# Fitting a minibinder to a putative pterin-4-alpha-carbinolamine dehydratase

This site poses two chemical problems at once: an exposed strand edge needs backbone hydrogen-bond partners, and the helical face beside it mixes hydrophobic and polar side chains. The target is a putative pterin-4-alpha-carbinolamine dehydratase from Planctomycetota, possibly one domain of it. Every structure here is computed, and every gain, loss or tie is an estimate rather than a measurement.

Target sequence: MTVQTKEQLTQAHCAPCEGGVDKLSADEARQQLAQLDGWKLNSDSTQIEKKWNRGDFVSSLAFVNRIGEIAEQQNHHPDLHVEGYRNVRVVLSTHAIGGLSVNDFIVAARIDELQD

Starting binder: GSDDYDMSITPEYDEDGDITEATLTIENGKGNDKSYKEEFREFLKKAKELEKEVLEKRKKKKKKKKKKN

Modelled complex:
């Protein structure tokens, strides 16, 4: 696996999981994660997660909808949580391989681009 | 079945119609990407409907305040 920069990830497109993506090892996931800010691995390195304070409920829902557009465009759908009315938490994983793929990082990088 | 995914949408409002708490969740707990895609779209639809409802409540609240002035 070649580690992609944040810029390369935002320009990449998710590939179908069936026969098209490899499961990242814990070391590979950590290396790829270092290219992003604020995303965290879970204990078995099968998921990445990030939380945002959007300030209010309408802003949280707007952010959820923008994330939804990315998920549809990339055909890769995260878990989404709005908690405490103004916090949005996103969890990314690739269920078909039981862990993380480059697709998870592509979507994560595109979500981070929304903040800019 | 309804057990294939977790979706929850529970807004709470105070007496003035302001949001005080809310939980919205969609999770692919079973790992079935085909069914999850459809439920994810339904979740987004419900989130959009809720956004409209909150904005409409704000409009009614503003109209009531202007009548009192």
């Amino acid at each position: 696996m070649t580690v992609q920069t944040k810029e390369q990830l935002t320009q990449a497109h998710c590939a179908p999981c069936e026969g098209g993506v490899d499961k990242l090892s814990a070391d590979e996931a950590r290396q790829q994660l270092a290219q992003l800010d604020g995303w965290k691995l879970n204990s078995d390195s099968t998921q990445i997660e990030k939380k945002w304070n959007r300030g209010d409920f309408v802003s949280s829902l707007a952010f959820v909808n923008r994330i939804g557009e990315i998920a549809e465009q990339q055909n890769h759908h995260p878990d989404l949580h709005v908690e405490g009315y103004r916090n949005v938490r996103v969890v990314l994983s690739t269920h078909a391989i039981g862990g993380l793929s480059v697709n998870d990082f592509i979507v994560a990088a595109r979500i981070d681009e929304l903040q800019d | 079945g309804s057990d294939d995914y977790d979706m929850s949408i529970t807004p709470e409002y105070d007496e003035d119609g302001d949001i005080t708490e809310a939980t919205l969740t969609i999770e692919n707990g079973k790992g079935n990407d085909k069914s999850y895609k459809e439920e994810f779209r339904e979740f987004l639809k419900k989130a959009k409907e809720l956004e409209k409802e909150v904005l409409e409540k704000r409009k009614k609240k503003k109209k009531k305040k202007k009548k009192k002035n």

The 69-residue binder pairs its second strand with the target's edge and lays its helix alongside. Mutations always refer to the binder, and each variant is built on and compared with the current lead, initially the starting design.

## The strand edge and the neighboring helix

The first variant is Ala22Ile + Lys37Asn + Phe40Leu. Strand residue Ala22 hydrogen-bonds through its backbone to target Gly84 and Tyr85. On the helix, Lys37 bonds to target Asn75, and Phe40 nestles among target Gly68, Ala71, His77, Pro78 and Leu80. After these mutations, predicted affinity is much lower. Ile22 loses the backbone bonds, Asn37 only grazes the target, and Leu40 has no lasting contact. Both strand pairing and helix packing seem to suffer.

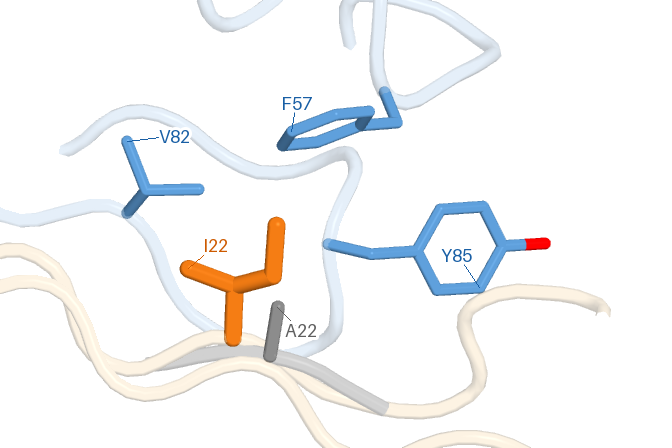
Ala22Ile beside target Phe57, Val82 and Tyr85, with the old side chain gray, the new one orange and target residues blue. The close-ups each come from a single predicted structure, whose polar contacts are dashed; the text counts only contacts that most of the models share.

Ile19Glu + Phe40Tyr changes that same phenylalanine and a loop residue resting on target Phe57 and Tyr85. The model reports impaired binding. Tyr40 keeps most of the ring's contacts and bonds to the backbone of target Pro78, while Glu19 loses target Tyr85. Placing a charge against aromatic rings may cost more than the new bond repays.

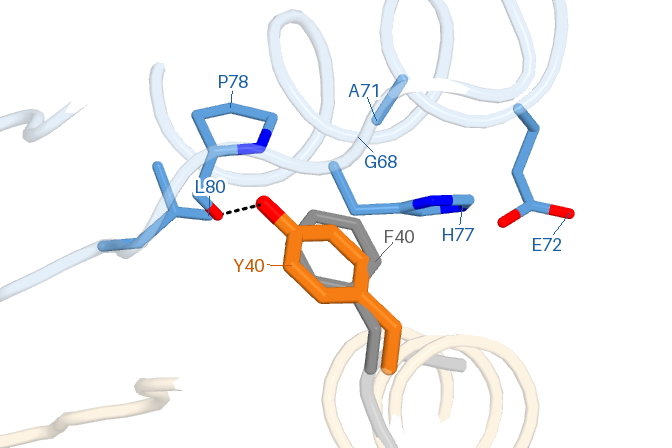
Phe40Tyr among target Gly68, Ala71, Glu72, His77, Pro78 and Leu80.

## The hydrophobic patch around target Phe57

Leu24Val + Leu50Ile + Leu55Ile replaces strand residue Leu24, which touches target Phe57 and Val82, and two helix leucines: Leu50 against target Phe57 and Leu61, and Leu55 against target Val58. Swap these in and the design is expected to bind far more weakly. Val24 and Ile55 keep their partners, but Ile50 barely reaches its own, and the bonds to target Gly84 disappear. Branching near the backbone may spoil the fit despite the similar hydrophobicity.

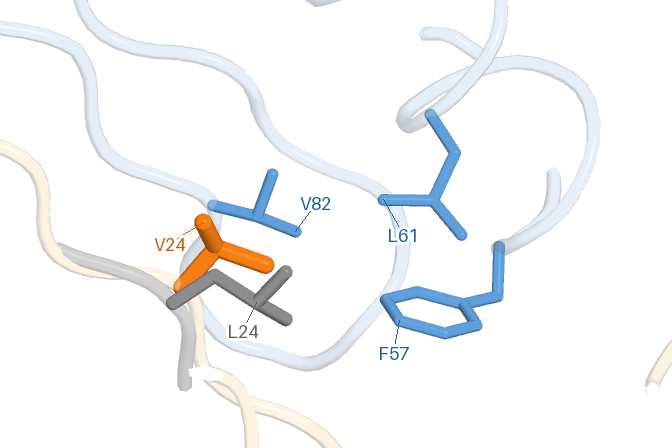
Leu24Val near target Phe57, Leu61 and Val82.

Leu24Tyr + Arg58Val changes the same strand leucine and a helix arginine that just brushes target Val58. The predicted call is sharply reduced binding. Tyr24 touches target Leu61 instead of Phe57, and the binder's new valine makes no stable contact. The ring may be too bulky for this space.

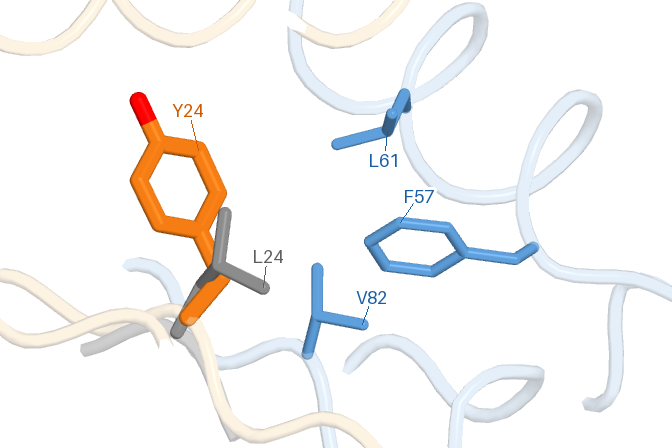
Leu24Tyr with target Phe57, Leu61 and Val82.

In Thr23Asp + Phe43Glu + Leu50Met, the original residues respectively skim target Val82, cover target Leu80, and meet target Phe57 and Leu61. Computed affinity falls steeply. The model cannot place this binder reliably, so there are no contacts to interpret, though a carboxylate facing a leucine is a reasonable suspect.

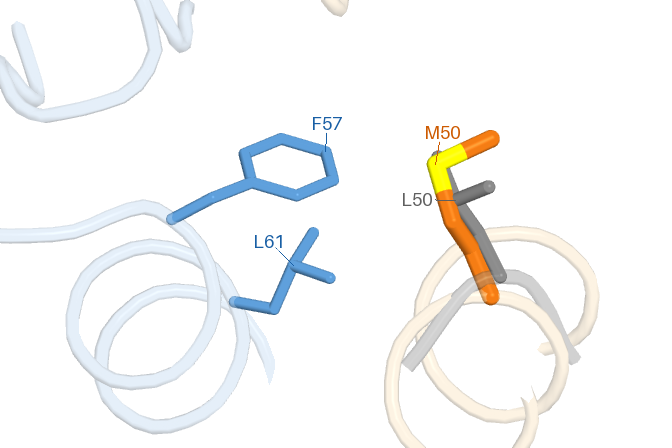
Leu50Met and target Phe57 and Leu61.

Tyr13Trp + Val54Ala alters a first-strand tyrosine with no persistent target contact and a helix valine lying against target Phe57. The model gives improved binding, and this becomes the current lead. Trp13 now reaches target Phe57, Ala54 only grazes it, and binder Glu51 gains a bond to target Asn65. The smaller residue may make room for the indole, but neither mutation is tested alone.

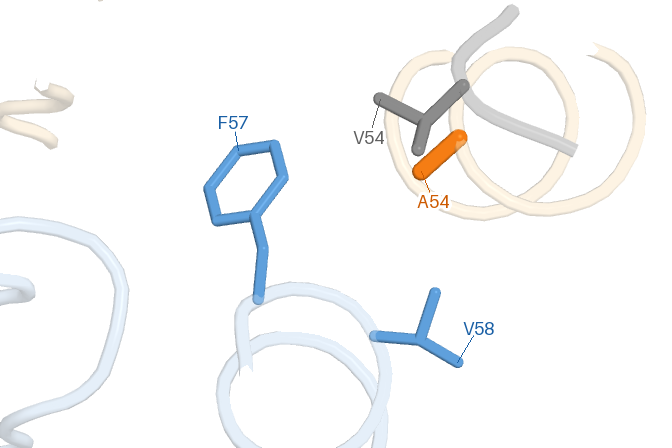
Val54Ala next to target Phe57 and Val58.

Ala22Leu + Glu51Leu changes the backbone-paired alanine and that glutamate, which also touches target Leu61 and Ala62. With both in place, the design is predicted to be a much weaker binder. Leu22 loses the backbone bonds, Leu51 cannot bond to target Asn65, and binder Trp13 and Leu24 leave target Phe57. As with isoleucine, extra bulk at position 22 may push the strand away.

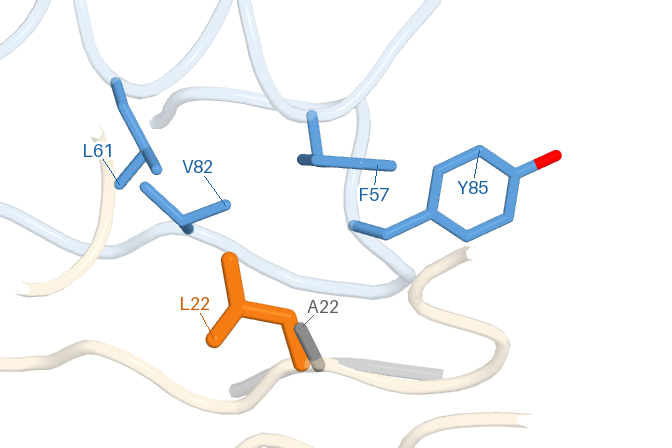
Ala22Leu amid target Phe57, Leu61, Val82 and Tyr85.

## The rim and the core

Asn28Arg + Leu55Lys involves a loop residue whose backbone bonds to target Asp79 and His95, plus the leucine on target Val58. The prediction is essentially no effect on binding, so the current lead stays. Arg28 keeps the bond to target Asp79 and still touches His95, while Lys55 keeps the leucine's partner. Both positions may be exposed enough for a long side chain to make contact while its charge stays in water.

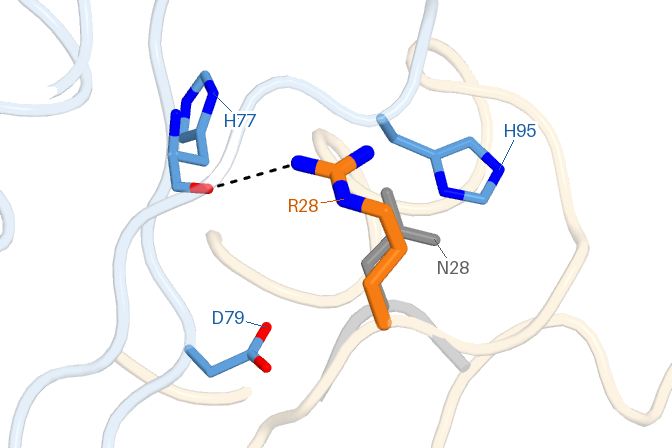
Asn28Arg near target His77, Asp79 and His95.

Trp13Phe + Leu24Trp + Phe43Met replaces two residues touching target Phe57 and the ring over target Leu80. Afterward, modelled affinity is far lower. No trustworthy docking arrangement emerges, so crowding by Trp24 is only a guess.

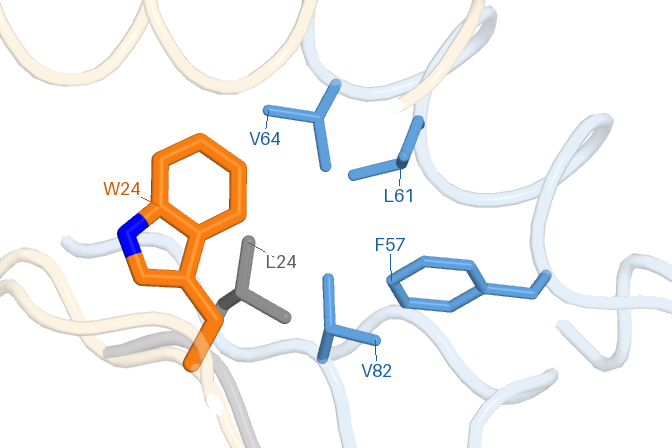
Leu24Trp with target Phe57, Leu61, Val64 and Val82.

Pro11Gly + Glu27Gln + Phe40Leu changes a proline grazing target Phe57, a glutamate bonded to target His81, and the ring beside target Pro78. The model returns severely impaired binding. Gly11 has no lasting contact, Gln27 loses the histidine, and Leu40 retains only target His77. Both variants with Leu40 lose packing here, suggesting that leucine cannot cover what the flat ring does.

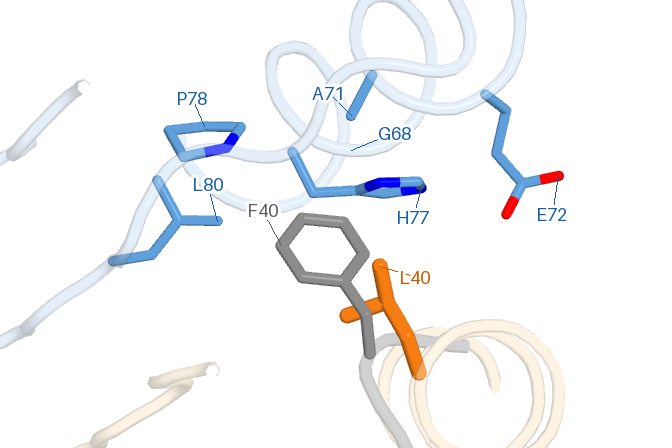
Phe40Leu among target Gly68, Ala71, Glu72, His77, Pro78 and Leu80.

Leu24Trp + Leu55Tyr puts aromatics in place of the leucines facing target Phe57 and Val58, respectively. The computed result is a far weaker binder. Like tyrosine before it, Trp24 trades target Phe57 for Leu61. Binder Trp13 also loses target Phe57, and Tyr55 finds no steady partner. A large ring at position 24 probably disturbs the surrounding packing.

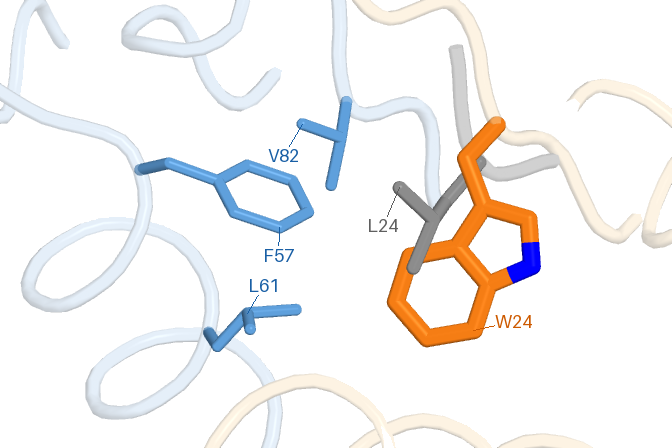
Leu24Trp beside target Phe57, Leu61 and Val82.

Leu24Phe + Tyr36Thr + Glu51Ile changes the strand leucine again, a helix tyrosine that contacts target His77 and bonds to the Pro78 backbone, and the partner of target Asn65. The predicted verdict is greatly reduced binding. The binder's placement is too uncertain to show why, although the variant disturbs the strand and both ends of the helix's contact face.

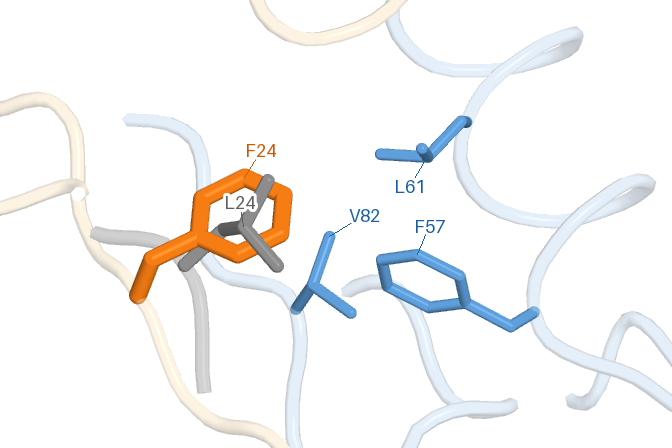
Leu24Phe and target Phe57, Leu61 and Val82.

## Along the helix and strands

Pro11Ala + Ile26Val + Glu51Arg alters the proline at the fringe of target Phe57, a strand residue paired with target Leu80, and the glutamate bonded to target Asn65. After these mutations, predicted affinity is higher, and the variant becomes the current lead. Ala11 makes no steady contact, and Val26 preserves the pairing. Arg51 lies across target Val58, Leu61 and Ala62 and bonds to the Val58 backbone, while binder Leu24 adds target Leu61. Arginine's hydrocarbon stem and polar tip plausibly suit this surface, though the credit belongs to all three mutations together.

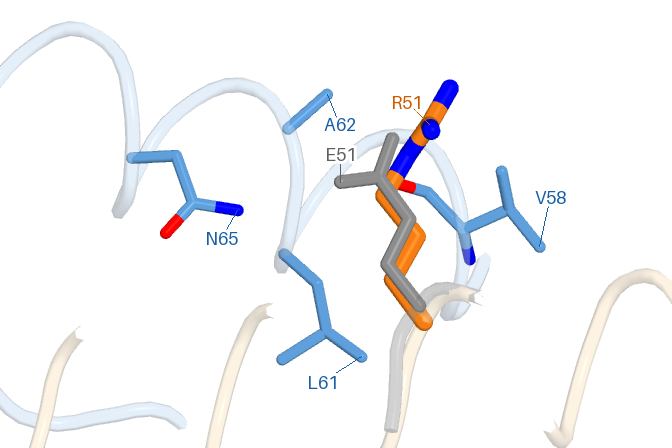
Glu51Arg along target Val58, Leu61, Ala62 and Asn65.

Lys46Leu + Lys67Leu replaces two helix lysines that have no regular contact with the target. The model shows binding about unaltered, and the mutations are not kept. Neither leucine engages the target, so the added hydrophobicity presumably has nothing there to bury against.

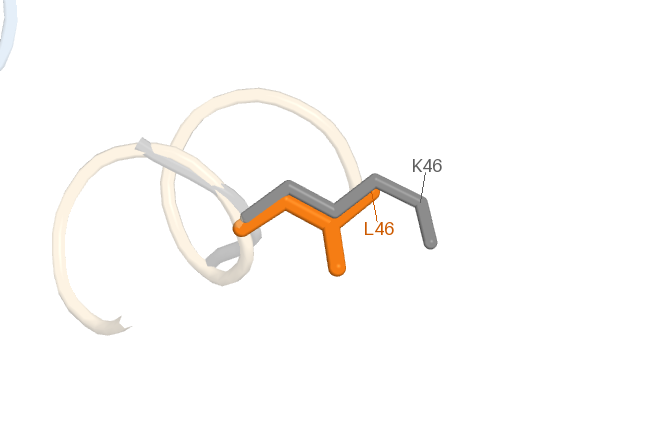
Lys46Leu, with no target residue close enough to draw.

Thr25Arg + Asn28Phe + Leu55Asp changes a threonine now bonded to target His81, the asparagine bonded to target Asp79 and His95, and the leucine on target Val58. Make these swaps and the expected result is a weaker binder. Asp55 keeps its contact, but Arg25 loses its hydrogen bond, Phe28 loses target His95, and binder Tyr36 loses its bond to target Pro78. Thinning this polar network is a plausible cause.

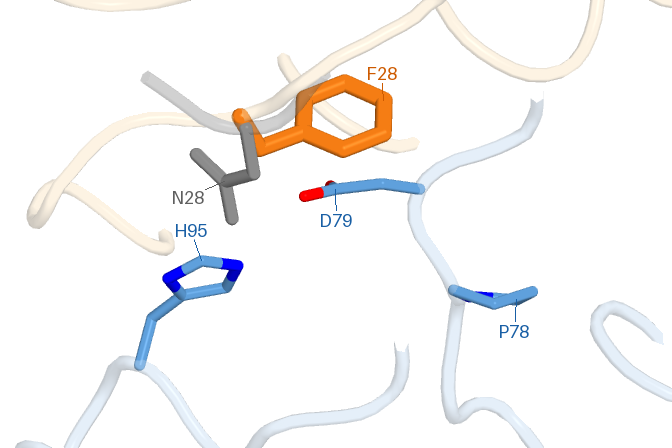
Asn28Phe near target Pro78, Asp79 and His95.

Ala22Val + Arg41Lys + Leu50Lys replaces the backbone-paired alanine, an arginine salt-bridged to target Glu72, and the leucine against target Phe57 and Leu61. The predicted call is a large loss of binding. With no dependable model of the complex, bulk at position 22 and a buried charge at position 50 remain conjectures.

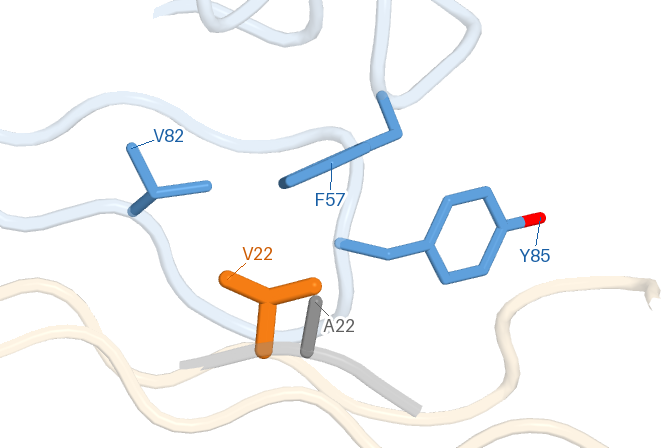
Ala22Val beside target Phe57, Val82 and Tyr85.

## What this target wants from a binder

The best design carries Pro11Ala + Tyr13Trp + Ile26Val + Glu51Arg + Val54Ala. It has a confidently modelled interface and is predicted to bind better than the start.

Final binder: GSDDYDMSITAEWDEDGDITEATLTVENGKGNDKSYKEEFREFLKKAKELRKEALEKRKKKKKKKKKKN

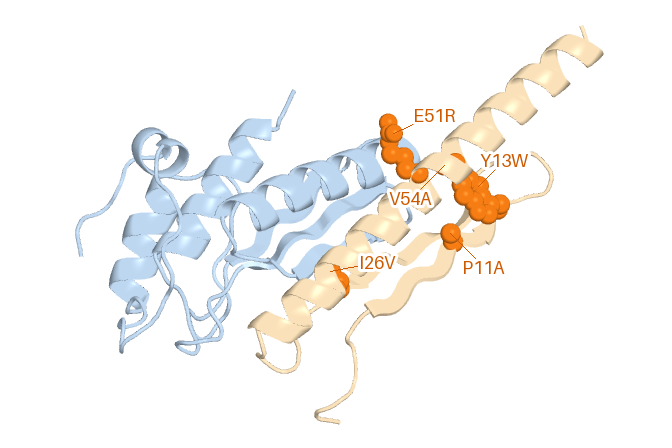
The final complex, with the target pale blue, the binder pale orange and side chains that differ from the start as orange spheres.

Because mutations come in groups, these preferences are inferences. The predictions favor unbroken backbone pairing from binder positions 22, 24 and 26 to the target edge between Leu80 and Tyr85, with a small alanine at 22, leucine at 24, and valine or isoleucine at 26. Around target Phe57, they favor hydrophobic cover from binder Trp13, Ile19 and Leu50, with alanine at 54 accompanying the tryptophan.

On the binder's helix, the favored design keeps aromatics at 36, 40 and 43 against target His77, Pro78 and Leu80, Arg41 opposite target Glu72, and Arg51 across target Leu61. Binder Thr25 and Asn28 supply hydrogen bonds to target histidines, although arginine at 28 and lysine at 55 are tolerated together.

The predictions argue against larger residues at binder position 22, aromatics or valine at 24, leucine at 40, and charges at the hydrophobic contacts 19, 43 and 50. Adding leucines away from the interface brings no predicted benefit.